# Editing an antibody Fv against an HMA domain-containing protein

A phenylalanine on one helix stood out in the binding site of this target, an HMA domain-containing protein from Bacteroidota. Acidic residues lay to one side of it, and basic residues on a loop and strands to the other.

Target sequence: MKRLILIMLICITNLAFGQINNKKIETVKIQTSAICDMCEDLIVQQNLAFEKGVRYAEMDLKTGVLTVNYRKDKTSVSHLRSLISSLGYRADSVKADSLAYENLHFCCKKPFEDEK

Starting Fv: VH: QVQLQQSDAELVKPGASVKISCKASGYDFEDKDMHWVKQKPEQGLEWIGYIIIFDGETKYNEKFKGKATLTADKSSSTAYMQLNSLTSEDSAVYFCKMNSLDYWGQGTTLTVSS VL: DIVMTQSQKFMSTSLGNRVSVTCKASQNVGSFLAWFQQKPGQSPKTLIYSASSRYSGVPDRFTGSGSGTDFTLTINNVQSEDLAEYFCQQRQSDPYTFGGGTKLEIK

This is the structural model for those sequences.
């Protein structure tokens, strides 16, 4: 009984966060099909950097993993994945838009990859 | 077009204060952070700190706590850095820089001279 | 604070050569390292972020490599417009410290 009261008291002290004027920021990693500098330029420099609520985005071209830091009150991981798909790239389980993929520069396409 | 336009060069006496401005255009000012960087002539760069525009939260390099104060005015899309108790060691070029893209202000030269 | 050391303050080379600018961190920064170019009288310009990712518009003769504590910016086929000072910056933890810079001179 006393240990349960102590645990609940610790949880109560953590609930004080609700009084902070805080717009939630979140960092997400999204696996993409990006493979070259032109992919990074299109996804990050031309699009995500100007996307509403995106504070920053960085791509690891070795893995195709995109790191996005964003405001949760302005956008969502679901929206970010859809944006990346609309540019012609896979984003986690979201397949690339077929028309956008076909319009990519050839260095952005995997010759033997069966993923769209 | 993203542009960061800084205020003009300043010549000030030791002990004074100065407020350097950085007016942003071409992006959603509230969505980004603003960093400030010091560069002394013939020397390297020093990171001063940043301000998170949407909530006003600041982070400072410990060397600049008490020296620099970072603020922003969302309505004018302008970030500010105030430098207090100026000495000759504060003579430098100061840059503002957006956190997510490679956009720098043009620099503001501060000369502290008696 | 994480100290970033660029042991070469000056480097001199000829057009078309390859040069390597090194940067050493006093502790592990993972891949959170950027390289900047600064030409005389100009603001710095990002060349490389995340240790090896080339920024938009940067020629492919600039390559970044390394992780942890040892990092290299390699400039292949040096051009006359590469006359500049080159800085590394760690972005792992604040304060986000810079290296002291390496001035590249072209004979």
């Amino acid at each position: 009984m006393k240990r349960l009261i102590l645990i609940m008291l610790i949880c109560i002290t953590n609930l004080a966060f609700g009084q902070i004027n805080n717009k939630k920021i979140e960092t997400v990693k999204i696996q993409t099909s990006a493979i070259c500098d032109m992919c990074e330029d299109l996804i990050v420099q031309q699009n995500l950097a100007f996307e509403k609520g995106v504070r920053y985005a960085e791509m690891d071209l070795k893995t195709g993993v995109l790191t996005v830091n964003y405001r949760k009150d302005k956008t969502s991981v679901s929206h970010l994945r859809s944006l990346i798909s609309s540019l012609g790239y896979r984003a986690d389980s979201v397949k690339a838009d077929s028309l956008a993929y076909e319009n990519l520069h050839f260095c952005c396409k995997k010759p033997f990859e069966d993923e769209k | 077009q993203v542009q960061l336009q800084q205020s003009d060069a300043e010549l000030v006496k030791p002990g004074a204060s100065v407020k350097i401005s950085c007016k942003a255009s071409g992006y959603d000012f509230e969505d980004k952070d603003m960093h400030w960087v010091k560069q002394k002539p013939e020397q390297g760069l020093e990171w001063i700190g940043y301000i998170i525009i949407f909530d006003g939260e600041t982070k400072y390099n410990e060397k600049f706590k008490g020296k620099a104060t970072l603020t922003a005015d969302k309505s004018s899309s302008t970030a500010y850095m105030q430098l207090n108790s100026l000495t000759s060691e504060d003579s430098a070029v100061y840059f503002c820089k957006m956190n997510s893209l490679d956009y720098w202000g043009q620099g503001t030269t501060l000369t502290v001279s008696s | 604070d994480i100290v970033m050391t660029q042991s070469q303050k000056f480097m001199s080379t000829s057009l078309g050569n390859r040069v390597s600018v090194t940067c050493k961190a006093s502790q592990n920064v993972g891949s959170f390292l950027a390289w900047f170019q600064q030409k005389p009288g100009q603001s710095p310009k990002t060349l490389i972020y995340s240790a090896s990712s080339r920024y938009s518009g940067v020629p492919d003769r600039f390559t970044g490599s390394g992780s942890g504590t040892d990092f290299t910016l390699t400039i292949n086929n040096v051009q006359s417009e590469d006359l500049a000072e080159y800085f590394c910056q760690q972005r792992q933890s604040d304060p986000y410290t810079f290296g002291g810079g390496t001035k590249l001179e072209i004979k």

All structures and binding changes were computed, not measured. Numbering runs sequentially along each chain. A script chose the edits, and each mutant was compared with its parent, the best design up to that point.

In the starting model, heavy-chain Val2, Tyr27 and Leu101 packed against target Phe50. Aspartates in CDR-H1 paired with target Lys52, Arg55 and Arg71, while CDR-L2 met target Asp37, Asp41, Gln45, Glu58 and Met59.

## 1. Heavy-chain D33M and F54I

Heavy-chain D33M and F54I left the predicted hold on the target far looser than the parent's. Asp33 had formed a salt bridge with target Arg55, and Phe54 had packed against target Ile25 and Arg71. The mutant could not be placed reliably, perhaps because methionine lacks the charge and isoleucine the broad aromatic face.

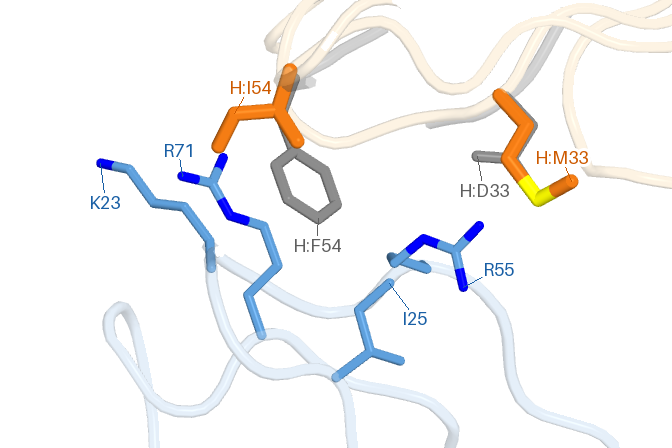
Heavy-chain D33M and F54I overlaid on the parent's pose near target Ile25, Arg55 and Arg71, with old side chains gray, new ones orange and target residues blue. Throughout, dashed lines are the polar contacts of just the one model drawn; the text counts only contacts that most of the models share.

## 2. Heavy-chain L101G and light-chain S53R

The mutant with heavy-chain L101G and light-chain S53R showed greatly reduced predicted binding. Leu101 had covered target Ala49 and Phe50, and Ser53 had hydrogen-bonded to the backbone of target Met59. No dependable pose emerged. Glycine removes the nonpolar side chain, and arginine may be too long for a close backbone contact.

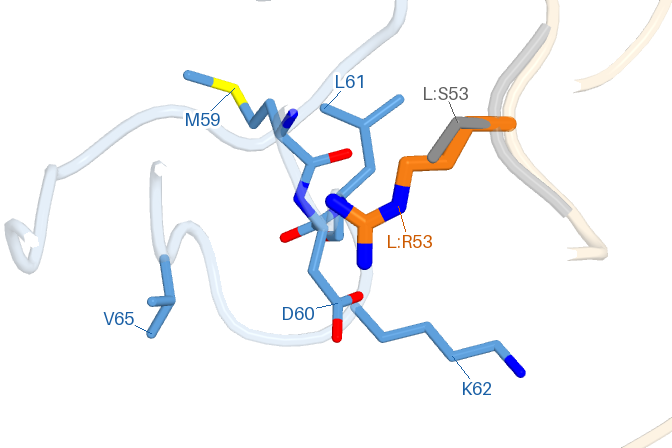
Light-chain S53R overlaid on the parent's pose near target Met59, Asp60 and Leu61.

## 3. Heavy-chain D31M and D33E

The computed outcome of heavy-chain D31M and D33E was a large loss of binding. Asp31 had bridged to target Arg71, bonded to the Gly53 backbone and rested on Lys52, while Asp33 had paired with target Arg55. The mutant's placement was uncertain. Methionine cannot supply those polar contacts, and glutamate may carry its charge too far out.

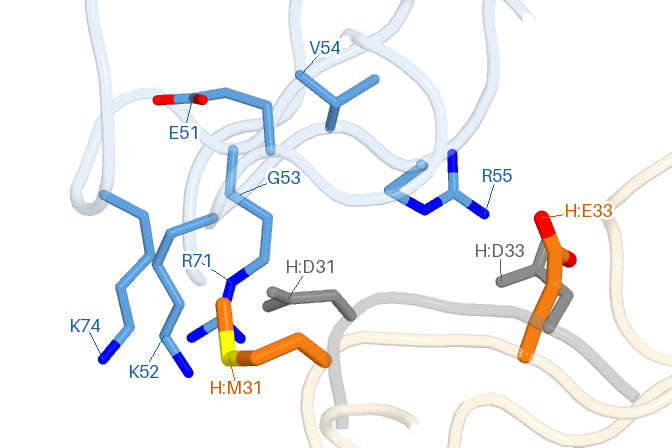
Heavy-chain D31M and D33E overlaid on the parent's pose near target Gly53, Arg55 and Arg71.

## 4. Heavy-chain E30Q and light-chain S50N

In the calculation, heavy-chain E30Q and light-chain S50N appeared to compromise binding severely. Glu30 had only grazed target Arg71, and Ser50 had hydrogen-bonded to target Glu58. The mutant had no trustworthy pose. Removing a negative charge near an arginine may have contributed, but these contacts did not explain so large a drop.

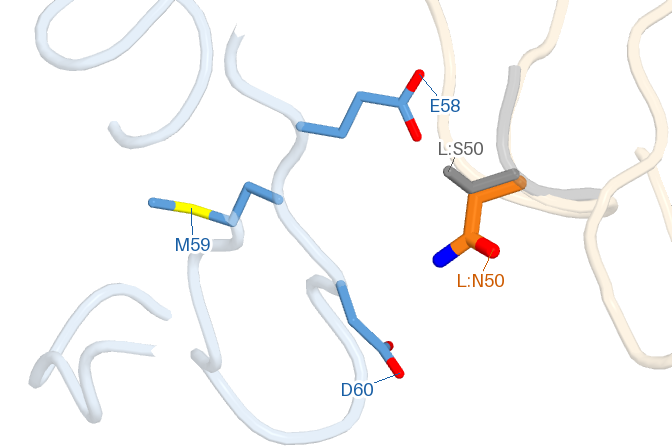
Light-chain S50N overlaid on the parent's pose near target Glu58, Met59 and Asp60.

## 5. Heavy-chain Y50L and light-chain Y55I

Carrying heavy-chain Y50L and light-chain Y55I, the binder improved in predicted binding and became the new parent. Neither residue at heavy-chain position 50 touched the target consistently. Light-chain Tyr55 had packed on and hydrogen-bonded to target Gln45, which Ile55 only brushed.

The backbones of light-chain Arg54 and Ser56 now hydrogen-bonded to that glutamine, although Ser56 stopped packing on it. Removing the ring may have let the glutamine reach the loop's main chain.

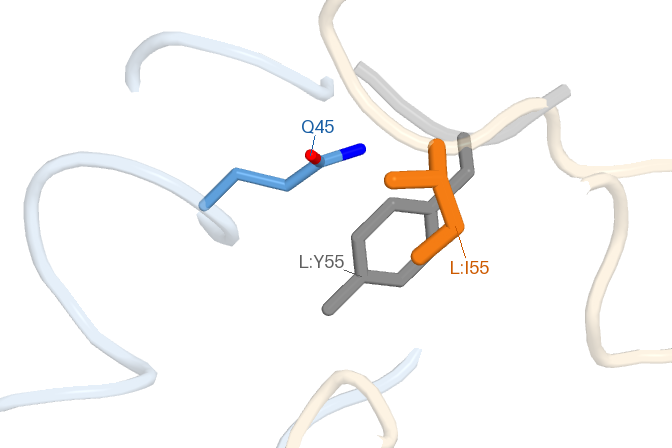
Light-chain Y55I beside target Gln45, with the parent overlaid on the mutant's pose.

## 6. Heavy-chain S100T and L101V

With heavy-chain S100T and L101V in place, the target was predicted to be engaged less well than by the parent. Thr100 went beyond serine's faint contacts, packing on target Ala49, Tyr56 and Ala57 and bonding to the Ala57 backbone. Val101 kept leucine's contact with target Gln45 but lost Ala49 and Phe50.

The pose shifted, and despite some new contacts elsewhere, the light chain lost its hydrogen bond to target Glu58 and its backbone bonds to Gln45. Valine was probably too short to span the helix patch.

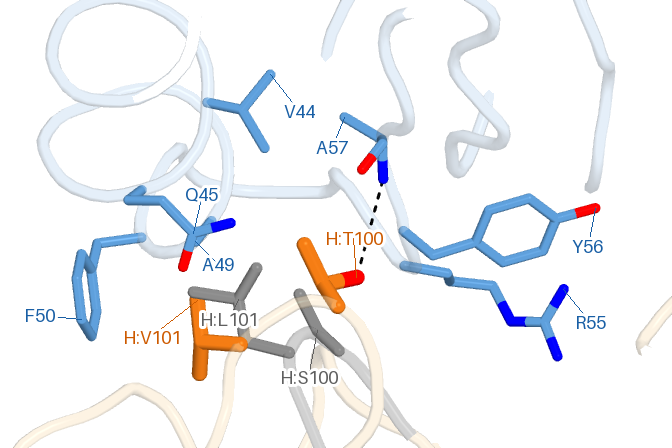
Heavy-chain S100T and L101V among target Gln45, Ala49, Phe50, Tyr56 and Ala57.

## 7. Light-chain S50V and S53N

Light-chain S50V and S53N tightened the modelled hold on the target, and both were carried forward. Val50 packed against target Glu58, where serine had made a hydrogen bond, and Asn53 preserved the bond to the target Met59 backbone. An exposed hydrogen bond competes with water, so packing on the glutamate's carbon stem may have been worth more.

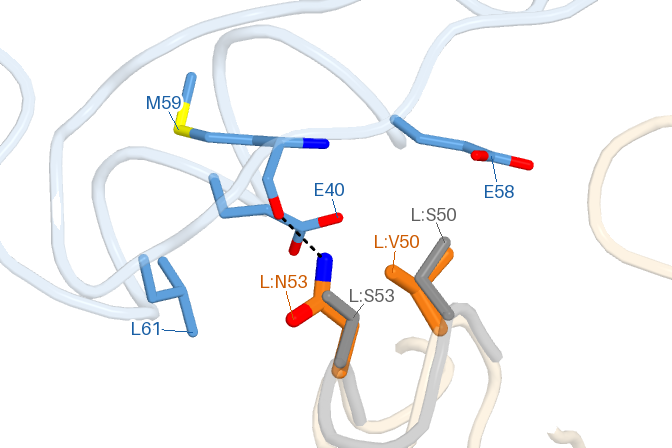
Light-chain S50V and S53N beside target Glu58 and Met59.

## 8. Heavy-chain K59W and light-chain Q92Y

The mutant with heavy-chain K59W and light-chain Q92Y showed reduced binding in the model. Trp59 packed on target Ile20 as lysine had, and Tyr92 traded a glancing contact with target Phe17 for others with Gly18 and Gln19. Light-chain Tyr96 gained a bond to the target Gly18 backbone, but heavy-chain Asn99 lost its bond to the target Arg55 backbone. Peripheral gains may not have offset that more central loss.

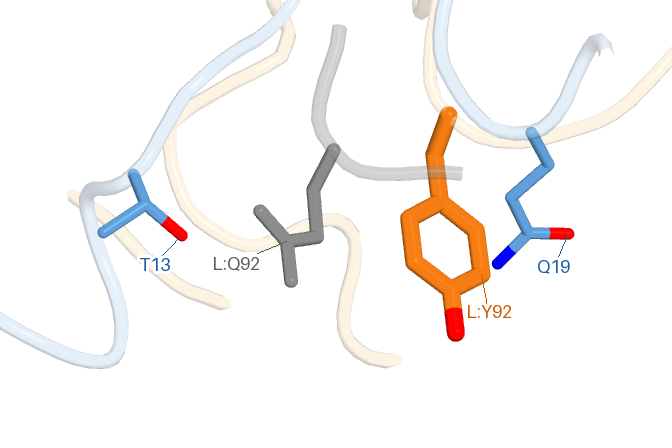
Light-chain Q92Y near target Thr13 and Gln19.

## 9. Heavy-chain L101H and light-chain I55T

The predicted result of heavy-chain L101H and light-chain I55T was a steep loss of binding. Leu101 had packed on target Gln45, Ala49 and Phe50, whereas His101 merely skimmed Val44 and Ala57. Thr55, like isoleucine, scarcely reached target Gln45. Heavy-chain Tyr103 gained contact with target Phe50, but the polar imidazole seemed a poor substitute for leucine.

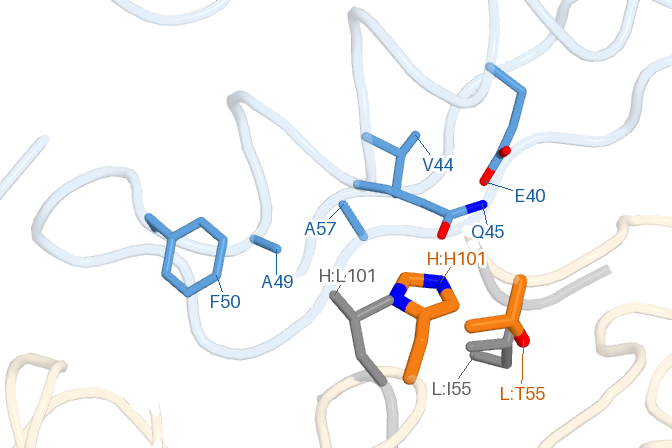
Heavy-chain L101H and light-chain I55T near target Val44, Gln45, Ala49 and Phe50.

## 10. Heavy-chain I52R and D55Y

By computation, heavy-chain I52R and D55Y appeared to weaken binding sharply. Ile52 had lightly touched target Ile20 and Arg55, and Asp55 had made no lasting contact. The mutant settled into no reliable pose. Together the edits added bulk and made CDR-H2 more positive, which plausibly disfavored this basic face.

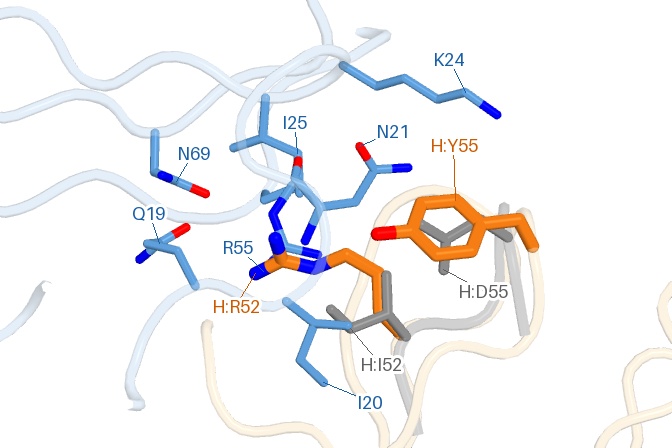
Heavy-chain I52R and D55Y overlaid on the parent's pose near target Ile20, Lys24 and Arg55.

## 11. Heavy-chain D55H and K59F

Carrying heavy-chain D55H and K59F, the binder was impaired in predicted binding. His55 added a hydrogen bond to target Asn22, and Phe59 kept lysine's packing on target Ile20. Heavy-chain Tyr103 and light-chain Ser56 also gained packing on target Phe50 and Gln45, respectively. The contacts did not account for the decline.

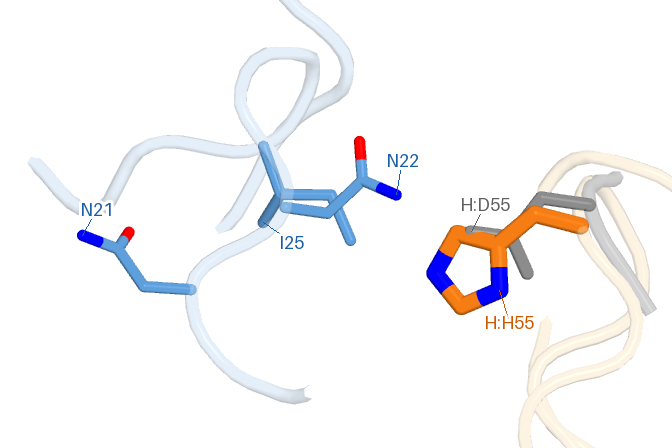
Heavy-chain D55H near target Asn21, Asn22 and Ile25.

## 12. Heavy-chain D33S and K59I

With heavy-chain D33S and K59I in place, modelled engagement was far worse than the parent's. Asp33 had paired with target Arg55, and Lys59 had packed on target Ile20. The mutant's pose was unresolved. Serine cannot form a salt bridge, and the result matched the earlier replacements of Asp33.

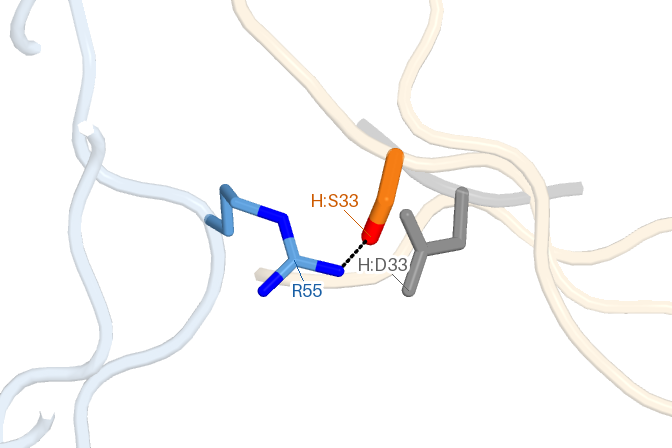
Heavy-chain D33S beside target Arg55.

## 13. Heavy-chain I52W and light-chain S93V

Heavy-chain I52W and light-chain S93V left the computed hold much looser. Trp52 packed on target Ile25 and Arg55, replacing isoleucine's slight contacts, while light-chain position 93 stayed clear of the target. The pose moved, and heavy-chain Phe54 lost target Ile25. The large indole may have crowded out its neighbor.

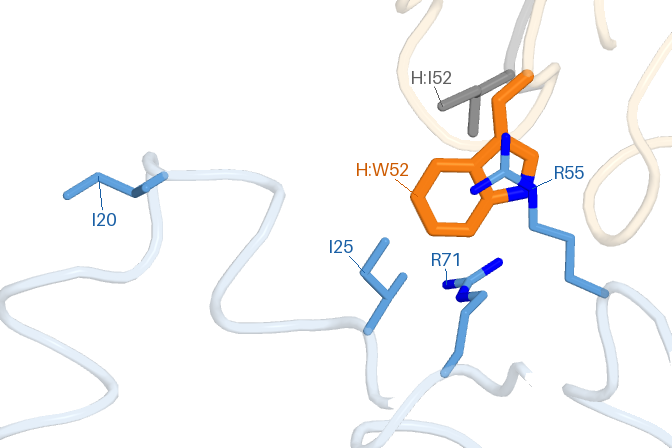
Heavy-chain I52W among target Ile25, Arg55 and Arg71.

## 14. Heavy-chain D31E and light-chain S93N

The mutant with heavy-chain D31E and light-chain S93N showed much lower predicted binding. Glu31 kept the salt bridge to target Arg71 and the bond to the Gly53 backbone, but no longer packed on Gly53. Asn93, like serine, made no steady contact, and heavy-chain Asn99 lost its bond to the target Arg55 backbone. The extra methylene may have loosened a close fit, though the drop was large for such modest changes.

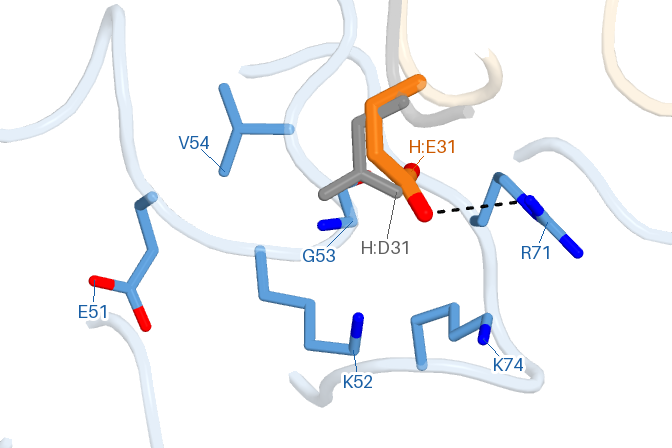
Heavy-chain D31E near target Gly53 and Arg71.

## 15. Light-chain F32S and Y96F

The modelled outcome of light-chain F32S and Y96F was a gain in binding, and this mutant became the parent. Phe32 had just reached target Glu58, whereas Ser32 made no persistent contact. Neither residue at position 96 engaged the target steadily. No new contact explained the gain, which may have been indirect.

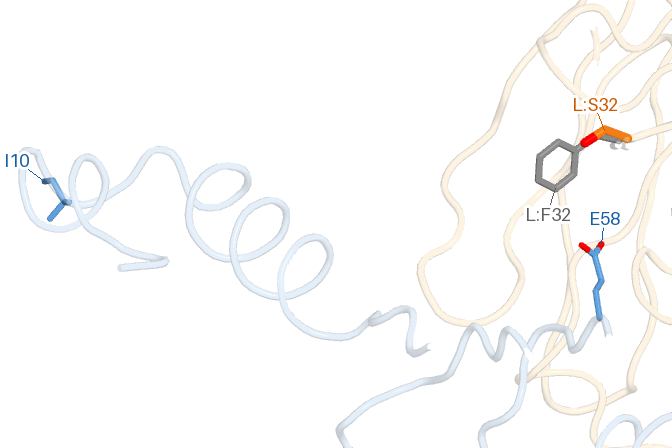
Light-chain F32S with target Ile10 and Glu58.

## 16. Heavy-chain I52D and D55E

In the prediction, heavy-chain I52D and D55E appeared to compromise binding. Asp52 formed a salt bridge with target Arg71, where isoleucine had only grazed Arg55. Glu55 came into faint contact with target Asn21, Lys24 and Arg71.

Heavy-chain Glu30 and Asp31 lost their bridges to target Arg71, and Asp31 stopped packing on Gly53. Heavy-chain Asp28 and Asp31 paired instead with target Lys52 and Lys74, respectively. The new acid seemed to compete for an arginine that was already well paired.

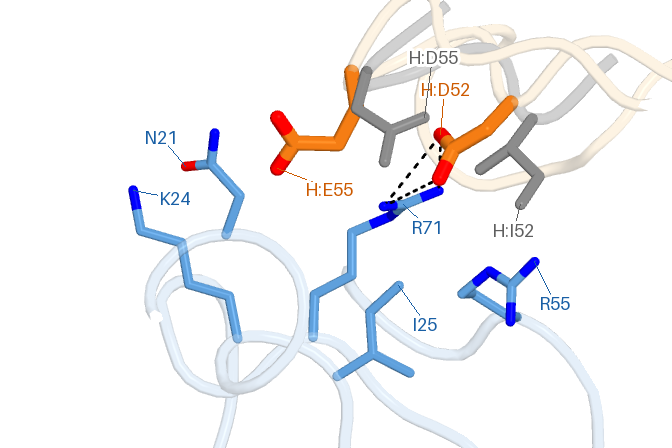
Heavy-chain I52D and D55E near target Lys24, Arg55 and Arg71.

## 17. Heavy-chain D31N and light-chain N53R

Carrying heavy-chain D31N and light-chain N53R, the binder was severely impaired in predicted binding. Asn31 bonded to the backbones of target Glu51, Gly53 and Val54 but lost the Arg71 salt bridge. Arg53 paired with target Asp37 and packed on Glu40 and Leu61, giving up the Met59 backbone bond. The lost interactions apparently mattered more than their replacements.

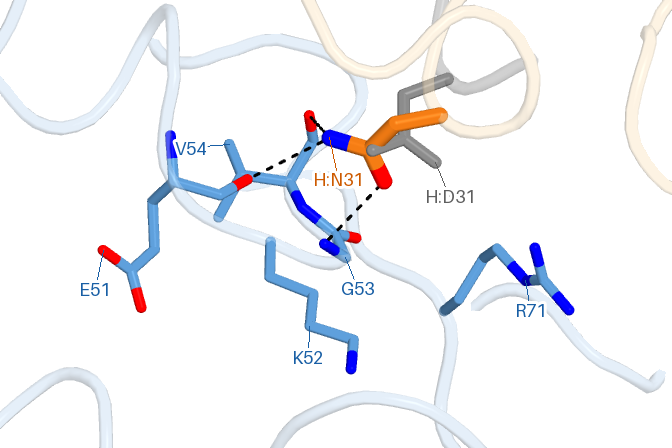
Heavy-chain D31N near target Glu51, Gly53, Val54 and Arg71.

## The final design

The best design was mutant 15, which combined heavy-chain Y50L with light-chain F32S, S50V, S53N, Y55I and Y96F. Its modelled interface was confident, and its predicted binding was far better than that of the starting Fv.

Final Fv: VH: QVQLQQSDAELVKPGASVKISCKASGYDFEDKDMHWVKQKPEQGLEWIGLIIIFDGETKYNEKFKGKATLTADKSSSTAYMQLNSLTSEDSAVYFCKMNSLDYWGQGTTLTVSS VL: DIVMTQSQKFMSTSLGNRVSVTCKASQNVGSSLAWFQQKPGQSPKTLIYVASNRISGVPDRFTGSGSGTDFTLTINNVQSEDLAEYFCQQRQSDPFTFGGGTKLEIK

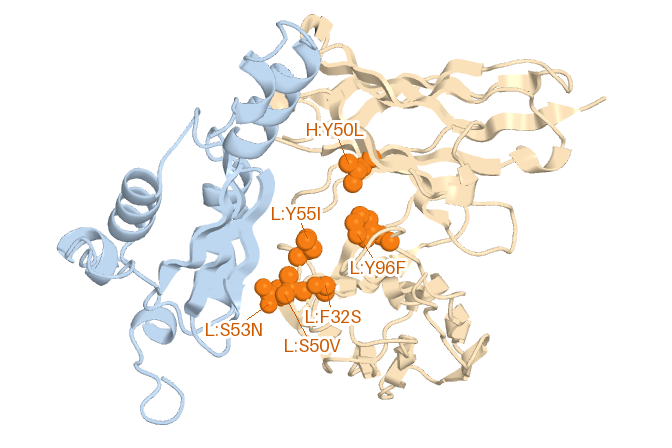
The final complex, with the target pale blue, the binder pale orange and side chains that differ from the start as orange spheres.

## What the target wants from a binder

Because edits came in pairs, each positional preference is an inference. On the basic face, the predictions favored aspartate at heavy-chain 31, against target Gly53 and Arg71, and at heavy-chain 33, against target Arg55. Every mutant that changed either fared far worse, even with glutamate. In the final model, heavy-chain Glu30 also paired with target Arg71, Lys32 bonded to the target Ala49 and Val54 backbones, and Phe54 covered target Lys24, Ile25 and Arg71.

At the helix, the predictions favored leucine at heavy-chain 101, spanning target Gln45, Ala49 and Phe50, with heavy-chain Val2 and Tyr27 enclosing the phenylalanine. In the light chain they favored valine at 50 against target Glu58, asparagine at 53 for the target Met59 backbone, and isoleucine at 55, with the neighboring main chain bonding to target Gln45. Light-chain Tyr49, Arg54 and Ser56 supplied partners for target Glu40, Asp37 and Asp41, respectively.

The predictions disfavored smaller or polar residues at heavy-chain 101, bulk or charge at heavy-chain 52, and arginine at light-chain 53. Aromatic residues at heavy-chain 59 brought no predicted benefit, and neither did extra contacts that displaced those already carrying the interface.